# Fitting a minibinder to a phasin surface

The binder covers a helical surface of a phasin protein from Sulfitobacter, where leucine, methionine and phenylalanine side chains lie among polar and positively charged ones.

Target sequence: MTNKLKPHKRDPKTPNVRAFPTFDSNNGDNFLGGAPAPEMLRDLCGTKTNAAGTGLLMSAMQALGPDAKEFRQFMTALWAEEEPKSAVEAMLVQQLGTIHLAISKLSMRFNSNIDLATQMALLKAINNSMRTATELVRTLKKYRSAANQTVRIERVNVSDGGQAIVGDIHRGGGSQ

Starting binder sequence: SDEDRAAIEQVIEEWRAYRSGELAKAARGEVDLADDPYYQFSESMVKRFLEQNGLDYEAVVRRR

A model of the two together, with the target as the first chain:
Amino acid sequence: MTNKLKPHKRDPKTPNVRAFPTFDSNNGDNFLGGAPAPEMLRDLCGTKTNAAGTGLLMSAMQALGPDAKEFRQFMTALWAEEEPKSAVEAMLVQQLGTIHLAISKLSMRFNSNIDLATQMALLKAINNSMRTATELVRTLKKYRSAANQTVRIERVNVSDGGQAIVGDIHRGGGSQ
Amino acid sequence: SDEDRAAIEQVIEEWRAYRSGELAKAARGEVDLADDPYYQFSESMVKRFLEQNGLDYEAVVRRR
Repeated sequence: MTNKLKPHKRDPKTPNVRAFPTFDSNNGDNFLGGAPAPEMLRDLCGTKTNAAGTGLLMSAMQALGPDAKEFRQFMTALWAEEEPKSAVEAMLVQQLGTIHLAISKLSMRFNSNIDLATQMALLKAINNSMRTATELVRTLKKYRSAANQTVRIERVNVSDGGQAIVGDIHRGGGSQ
Repeated sequence: SDEDRAAIEQVIEEWRAYRSGELAKAARGEVDLADDPYYQFSESMVKRFLEQNGLDYEAVVRRR
């Protein structure tokens, strides 16, 4: 039996992301293929040392705890997609993933048939967590933008600012 | 009850204060609320809470 695959114009490759460890789908406590190399964790998290990358993974898995085993893959995949460039950046990405999962759990309880006092406590917890998530995203953007902004300011101070500013801004975008 | 009403009013005031600050930031170009899924979800949760308690979000949060 053949399927005429005209509707799918191309078979795109998996997007190129940083290598990340995979968890055994039958046992979320174990990595598929054994413990990841410390250098993989360093490169995944964008840390300067193996110890920082390993510590980030260990602490992130502990924060999820046993009740969220299926989300361990989500956490490592999030680092692979976000491609942090420092330990602090990796921490922000991990905290965003953690708070995102917490929001999902709280929202599930809020959608249950519950009394007003519990509903209000959940709403407050949800909204505080949403504020935290918003601020984590904004902090991550500012952290990444401040690095680019600093380079741009230094070039303006030394060179003709108009040309240098345009070059820095558009070079990152790849379009000119 | 009077306790329930006071508690709901506190929720409204806390949300109005937060929303007012965020709208001011957006007016200054510091943030983009339309493209913030967490802010948008938080607003929808407040709407749902108020509706479940017989209140209209537009009337109590946005109306003068």

The binder has 64 residues and meets the target with two helices and their connecting loop. Every residue named here with a number above 64 belongs to the target. All structures and binding outcomes come from computation, and none has been measured. Each design is made from, and compared with, the current lead, meaning the best design so far.

## The loop and helix 2

Q: How does the starting binder fare with glutamate in place of Tyr18, glutamine in place of Val31 and leucine in place of Asp36?

A: Predicted affinity falls. Originally, Tyr18 in helix 1 rests on Arg131, while in the loop Val31 touches Arg138 and Asp36 pairs with Arg138 and hydrogen-bonds to Thr134. Leucine can form neither bond, a plausible cost, although the variant cannot be placed reliably.

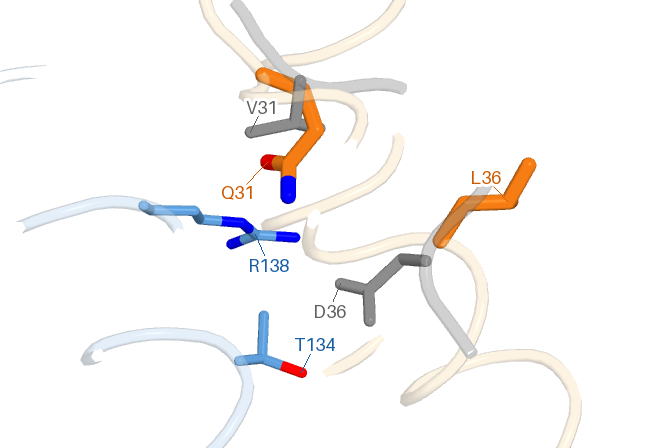
Leucine for Asp36 and glutamine for Val31, overlaid on the earlier pose near Thr134 and Arg138, with old side chains gray, new ones orange and target residues blue. These views use one predicted model apiece and draw its polar contacts as dashes; the text goes by what most predictions agree on, which may be fewer bonds.

Q: What follows from serine in place of Tyr38 and phenylalanine in place of Met45, both in helix 2?

A: The design is predicted to bind worse. Tyr38 lies against Leu96, Ile103, Met130 and Ala133 and hydrogen-bonds to His100, while Met45 meets Phe110 and Ile126. Serine is probably too small to cover the tyrosine's patch, but the new arrangement is uncertain.

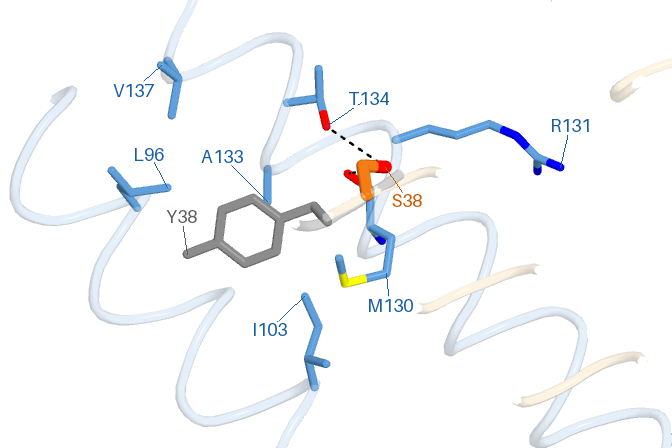
Serine for Tyr38, with target Leu96, Ile103 and Met130.

Q: What about histidine in place of both Lys25 and Arg48, with phenylalanine in place of Tyr38?

A: The set is predicted to be harmful, and no dependable pose emerges. Phenylalanine lacks tyrosine's hydroxyl for bonding to His100, and histidine may not reach Asn111 as Arg48 does. Such losses could outweigh any relief of repulsion between Lys25 and Arg138.

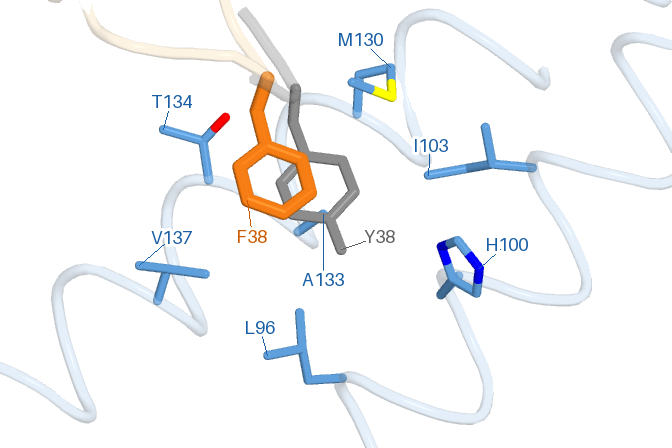
Phenylalanine for Tyr38, with target His100, Ile103 and Met130.

Q: What happens with alanine in place of Asp35 and threonine in place of Val46?

A: Predicted affinity rises sharply, and this becomes the current lead. Val46 in helix 2 only grazes Leu123 and Asn127, whereas the similarly sized threonine brings a hydroxyl and hydrogen-bonds to Asn127. Loop position 35 has no stable target contact before or after. The new bond is a likely contributor, but neither substitution is tested alone.

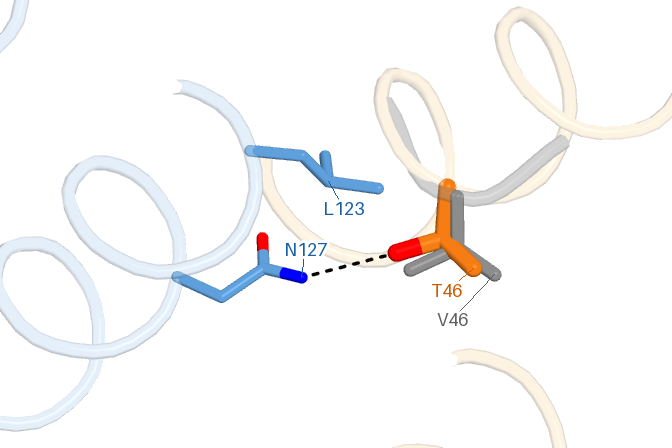
Threonine for Val46, with target Leu123 and Asn127.

## The middle of the interface

Q: How does the current lead respond to aspartate in place of Tyr38 and leucine in place of Arg48?

A: Predicted affinity decreases. Aspartate bonds to Thr134 and Arg138 but abandons the tyrosine's nonpolar patch, and binder Glu22 loses its salt bridge to Arg138. Leu48 exchanges the Asn111 hydrogen bond for contact with Phe110. The new polar bonds apparently do not repay the loss of the ring.

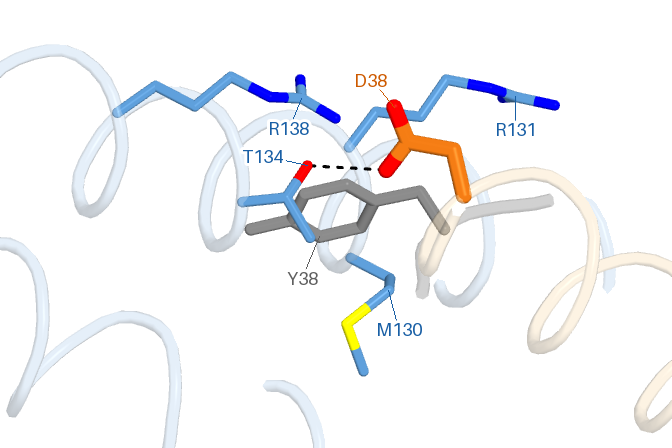
Aspartate for Tyr38 near target Thr134 and Arg138, with the old binder overlaid on the new pose.

Q: What comes of glycine in place of Ala7, arginine in place of Lys25 and alanine in place of Ser42?

A: This design is predicted to bind worse. Gly7 nearly loses touch with Met120 and may loosen helix 1. Ala42 stays against Met130 but gives up the hydrogen bond to Asn127. Arg25 gains a salt bridge with Glu135, yet remains near the positive Arg138.

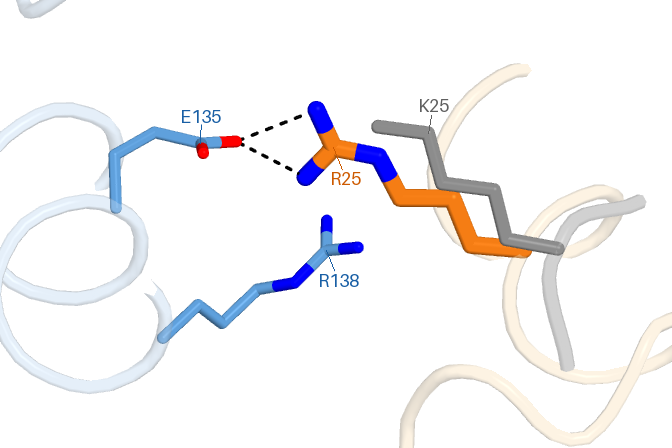
Arginine for Lys25, with target Glu135 and Arg138.

Q: What is the effect of phenylalanine in place of both Tyr18 and Met45, with glutamate in place of Ala27?

A: It is predicted to be very damaging. Phe18 still meets Arg131, and position 27 makes no lasting contact either way. Phe45 adds Ser107 and Met130 to methionine's partners, but Tyr38 loses its bond to His100. The rigid ring may disturb how helix 2 sits.

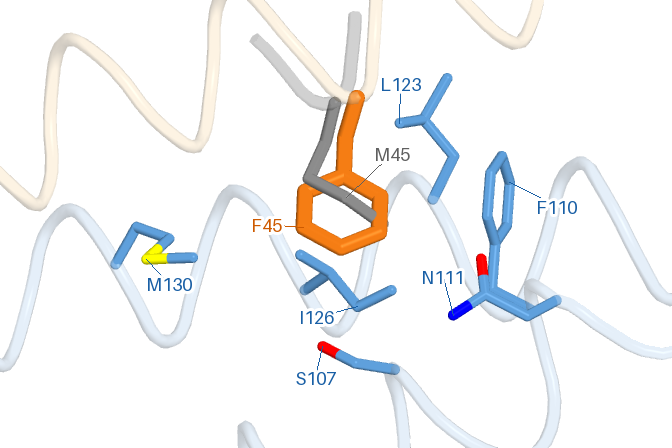
Phenylalanine for Met45, with target Ser107, Phe110, Ile126 and Met130.

Q: How about proline in place of both Tyr18 and Glu22, with tryptophan in place of Phe41?

A: Predicted affinity falls steeply. The binder shifts, and Trp41 lies on His100 and Ile103 instead of Met130. Neither proline holds the target, and Val31 and Asp36 also lose Arg138. Proline lacks the backbone hydrogen that a helix needs, so helix 1 probably distorts.

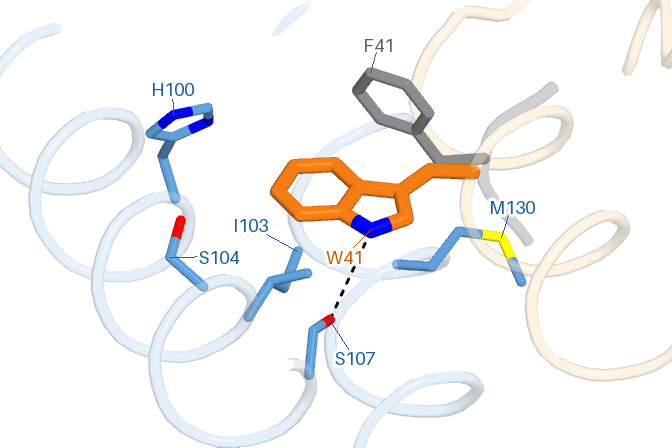
Tryptophan for Phe41, with target His100, Ile103 and Met130.

Q: What results from glutamine in place of Glu14, phenylalanine in place of Tyr38 and tyrosine in place of Phe49?

A: The design is predicted to bind much worse, and its placement is unresolved. In the current lead, Glu14 only brushes Lys124, while Phe49 nestles among Phe110, Leu116, Met120 and Leu123. Adding a hydroxyl to that oily site and removing one beside His100 could both be costly.

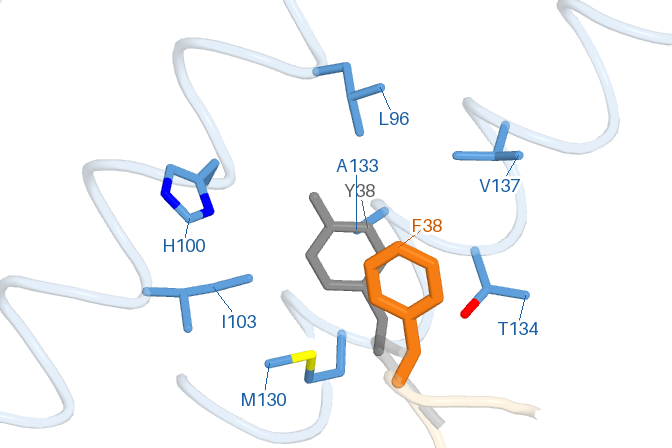
Phenylalanine for Tyr38, with target Leu96, His100 and Val137.

## Around Phe110 and Leu116

Q: What happens with leucine in place of Asp4, phenylalanine in place of Tyr18 and glutamate in place of Asn53?

A: Predicted affinity decreases greatly. Leu4 keeps the contact with Leu116, Phe18 keeps Arg131, and Glu53 sits more fully against Leu116 than asparagine does. Binder Lys25 even gains a salt bridge with Glu135. The contacts do not explain this result.

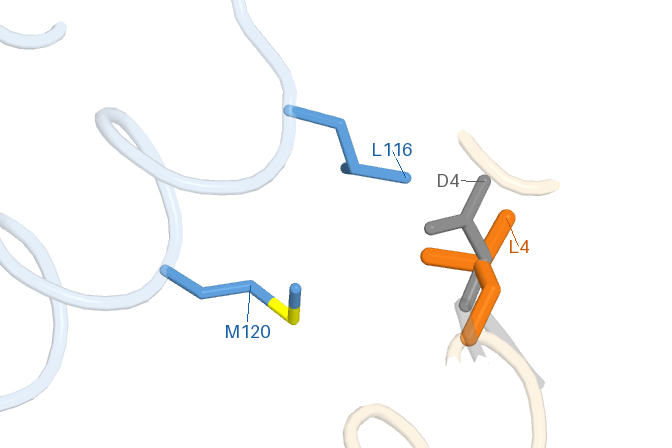
Leucine for Asp4, with target Leu116 and Met120.

Q: How does helix 2 take leucine in place of Tyr38, valine in place of Ser42 and tryptophan in place of Gln52?

A: The combination is predicted to be very harmful. Trp52 spreads over Phe110, Asn111 and Gln119, but Leu38 reaches only Met130 and Arg131, and Val42 touches Asn127 without a hydrogen bond. Glu22 and Val31 release Arg138. Gains at one end seem unable to offset losses at the other.

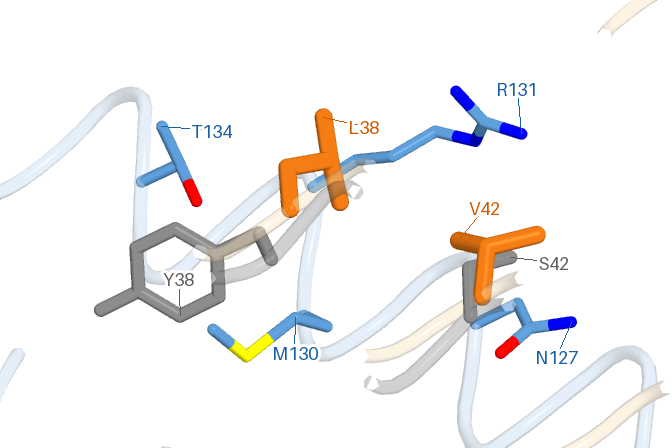
Leucine for Tyr38 and valine for Ser42 near target Asn127, Met130 and Arg131, with the old binder overlaid on the new pose.

Q: What about valine in place of Asp4, tryptophan in place of Met45 and leucine in place of Phe49?

A: Predicted affinity falls a long way. Val4 adds Ala117, Trp45 adds Ser107, Asn111 and Met130, and Leu49 trades Leu116 for Gln119. Touching more residues need not mean fitting better: tryptophan may be too bulky here, and leucine may fill the phenylalanine's site poorly.

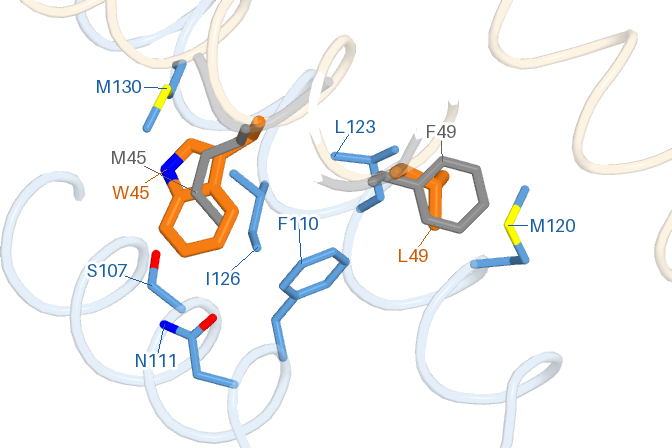
Leucine for Phe49 and tryptophan for Met45, with target Phe110, Leu123 and Ile126.

## The loop and the polar flank

Q: What follows from aspartate in place of Val31 and arginine in place of Leu33?

A: The pair is predicted to be damaging. Despite its opposite charge, Asp31 hardly reaches Arg138, against which valine rests. Arg33 loses leucine's faint contact with that residue, perhaps through repulsion. Glu14 gains a salt bridge with Lys124, but Tyr38 loses its His100 bond.

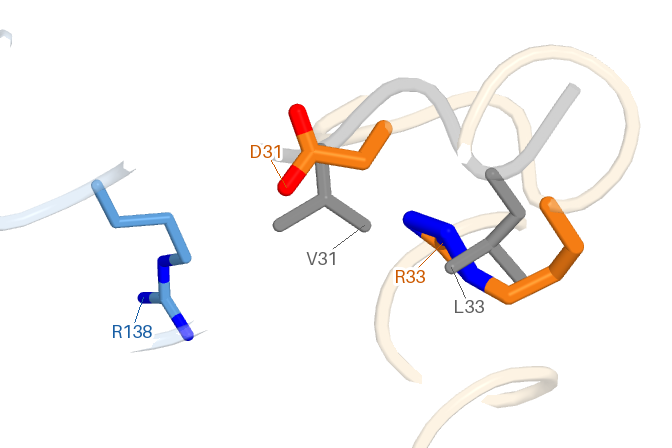
Aspartate for Val31 and arginine for Leu33, with target Arg138.

Q: What is the effect of alanine in place of Glu14 and glutamate in place of Tyr39?

A: The design is predicted to bind far worse. The direct losses are only glancing contacts, with Lys124 and Thr134 respectively. However, Tyr38 also parts from Leu96, His100 and Ile103, suggesting that peripheral residues help position the central ones.

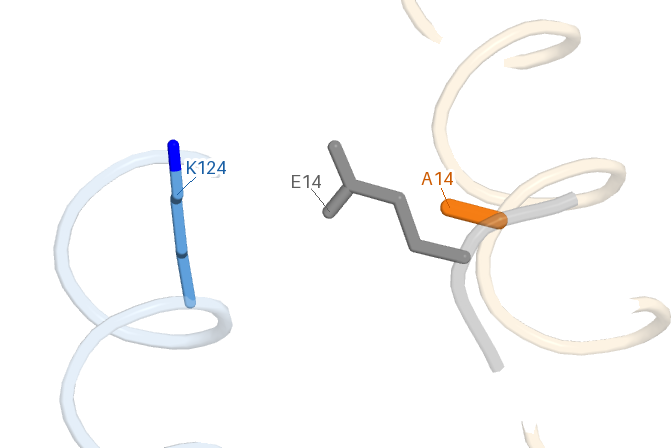
Alanine for Glu14, with target Lys124.

Q: What comes of glutamine in place of Tyr18, asparagine in place of Asp36 and histidine in place of Gln52?

A: Predicted affinity decreases sharply. Asn36 keeps the Thr134 hydrogen bond but, being neutral, loses the Arg138 salt bridge. Gln18 stays on Arg131 and bonds to Asn128, His52 skims Gln119, and Phe49 loses Leu116. The missing charge is one plausible cause among several.

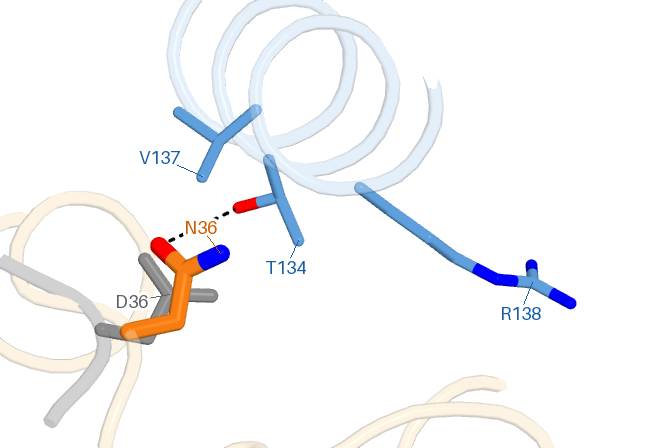
Asparagine for Asp36, with target Thr134, Val137 and Arg138.

Q: How about serine in place of Asp36, lysine in place of Tyr38 and methionine in place of Tyr39?

A: These are predicted to be severely harmful, with no trustworthy pose to inspect. Serine removes an acidic partner of Arg138, and lysine puts a positive charge where a ring covers nonpolar residues. Neither seems suited to a patch bordered by arginines.

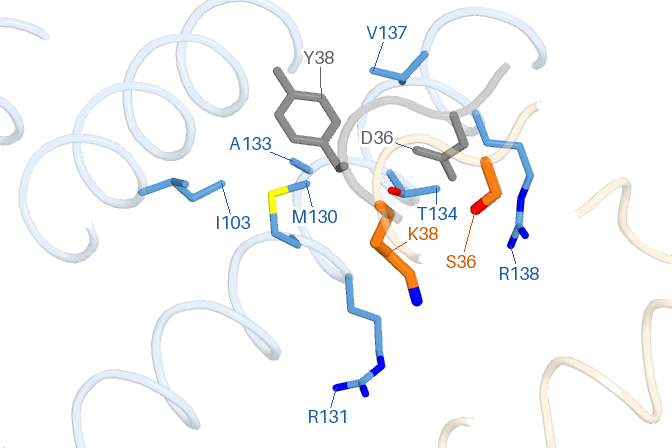
Lysine for Tyr38 and serine for Asp36, with target Met130, Arg131 and Arg138.

## Around Met120 and Asn127

Q: What happens with methionine in place of Val11 and leucine in place of both Ser42 and Phe49?

A: The design is predicted to bind much worse, and its contacts cannot be assigned reliably. Val11 normally touches Met120 and Ser42 bonds to Asn127, so larger side chains may crowd both sites. Leu49 also removes the broad ring lying between Phe110 and Leu123.

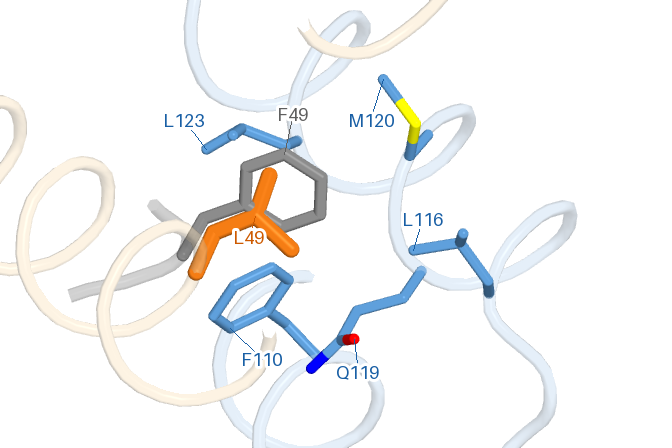
Leucine for Phe49, with target Phe110, Leu116, Met120 and Leu123.

Q: What happens with leucine in place of both Ala7 and Arg48, and alanine in place of Ser42?

A: Predicted affinity increases, making this the current lead. Leu7 reaches beyond Met120 to Leu116 and Ala117, and nearby Ile8, Gln10 and Val11 gain contacts. Leu48 settles on Phe110. The hydrogen bonds from positions 42 and 48 disappear, as do Tyr18's contact with Arg131 and Glu22's salt bridge. Wider nonpolar packing probably compensates. Ala42 and Leu48 each appear in an earlier losing design, which points toward Leu7 or the combination without isolating either.

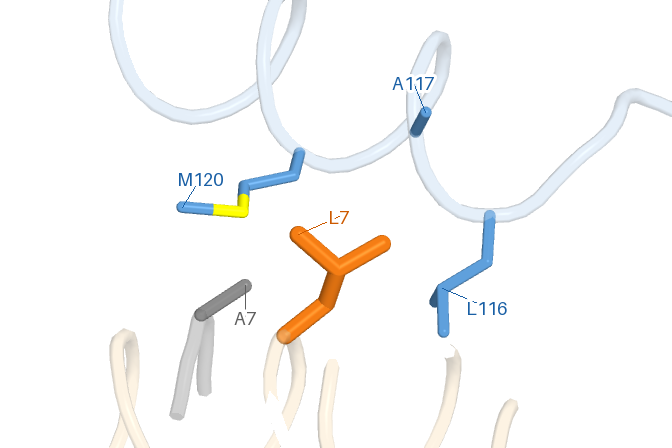
Leucine for Ala7, with target Leu116, Ala117 and Met120.

## The whole interface

That design is the best overall and is predicted to bind far better than the start. It carries forward Ala35 and Thr46, and adds Leu7, Ala42 and Leu48.

Final binder sequence: SDEDRALIEQVIEEWRAYRSGELAKAARGEVDLAADPYYQFAESMTKLFLEQNGLDYEAVVRRR

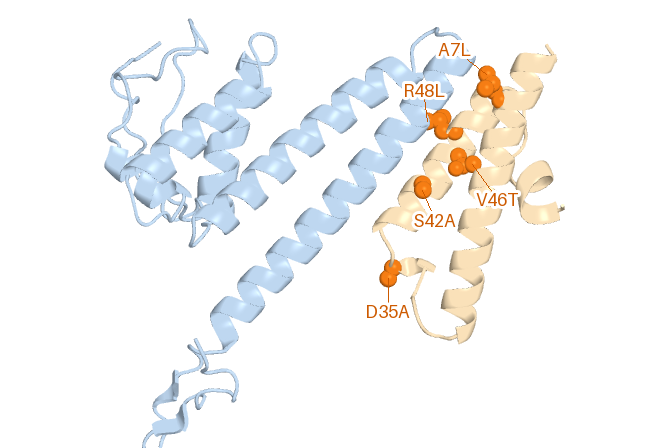
The final complex, with the target pale blue, the binder pale orange and side chains that differ from the start as orange spheres.

The predictions favor nonpolar coverage of target Phe110, Leu116, Met120, Leu123, Ile126 and Met130. Binder Leu7, Ile8 and Val11 supply it from helix 1, and Phe41, Met45, Leu48 and Phe49 from helix 2. They also favor keeping Tyr38, although in the final model it lies on Asn127, Met130 and Arg131 and hydrogen-bonds to Arg131 rather than His100.

Around this core, the favored binder offers acids to the target's positive charges, Asp36 to Arg138 and Glu14 to Lys124, while the amides Gln52 and Asn53 hydrogen-bond to Gln119. Ala35 and Thr46 together bring a large predicted gain, though the threonine's bond to Asn127 is not among the final contacts.

Because substitutions always come in groups, warnings about single positions remain inferences. The predictions disfavor designs that replace Tyr38 or Phe49, remove the charge of Asp36, put aromatic rings at position 45, enlarge position 42 or introduce prolines into helix 1.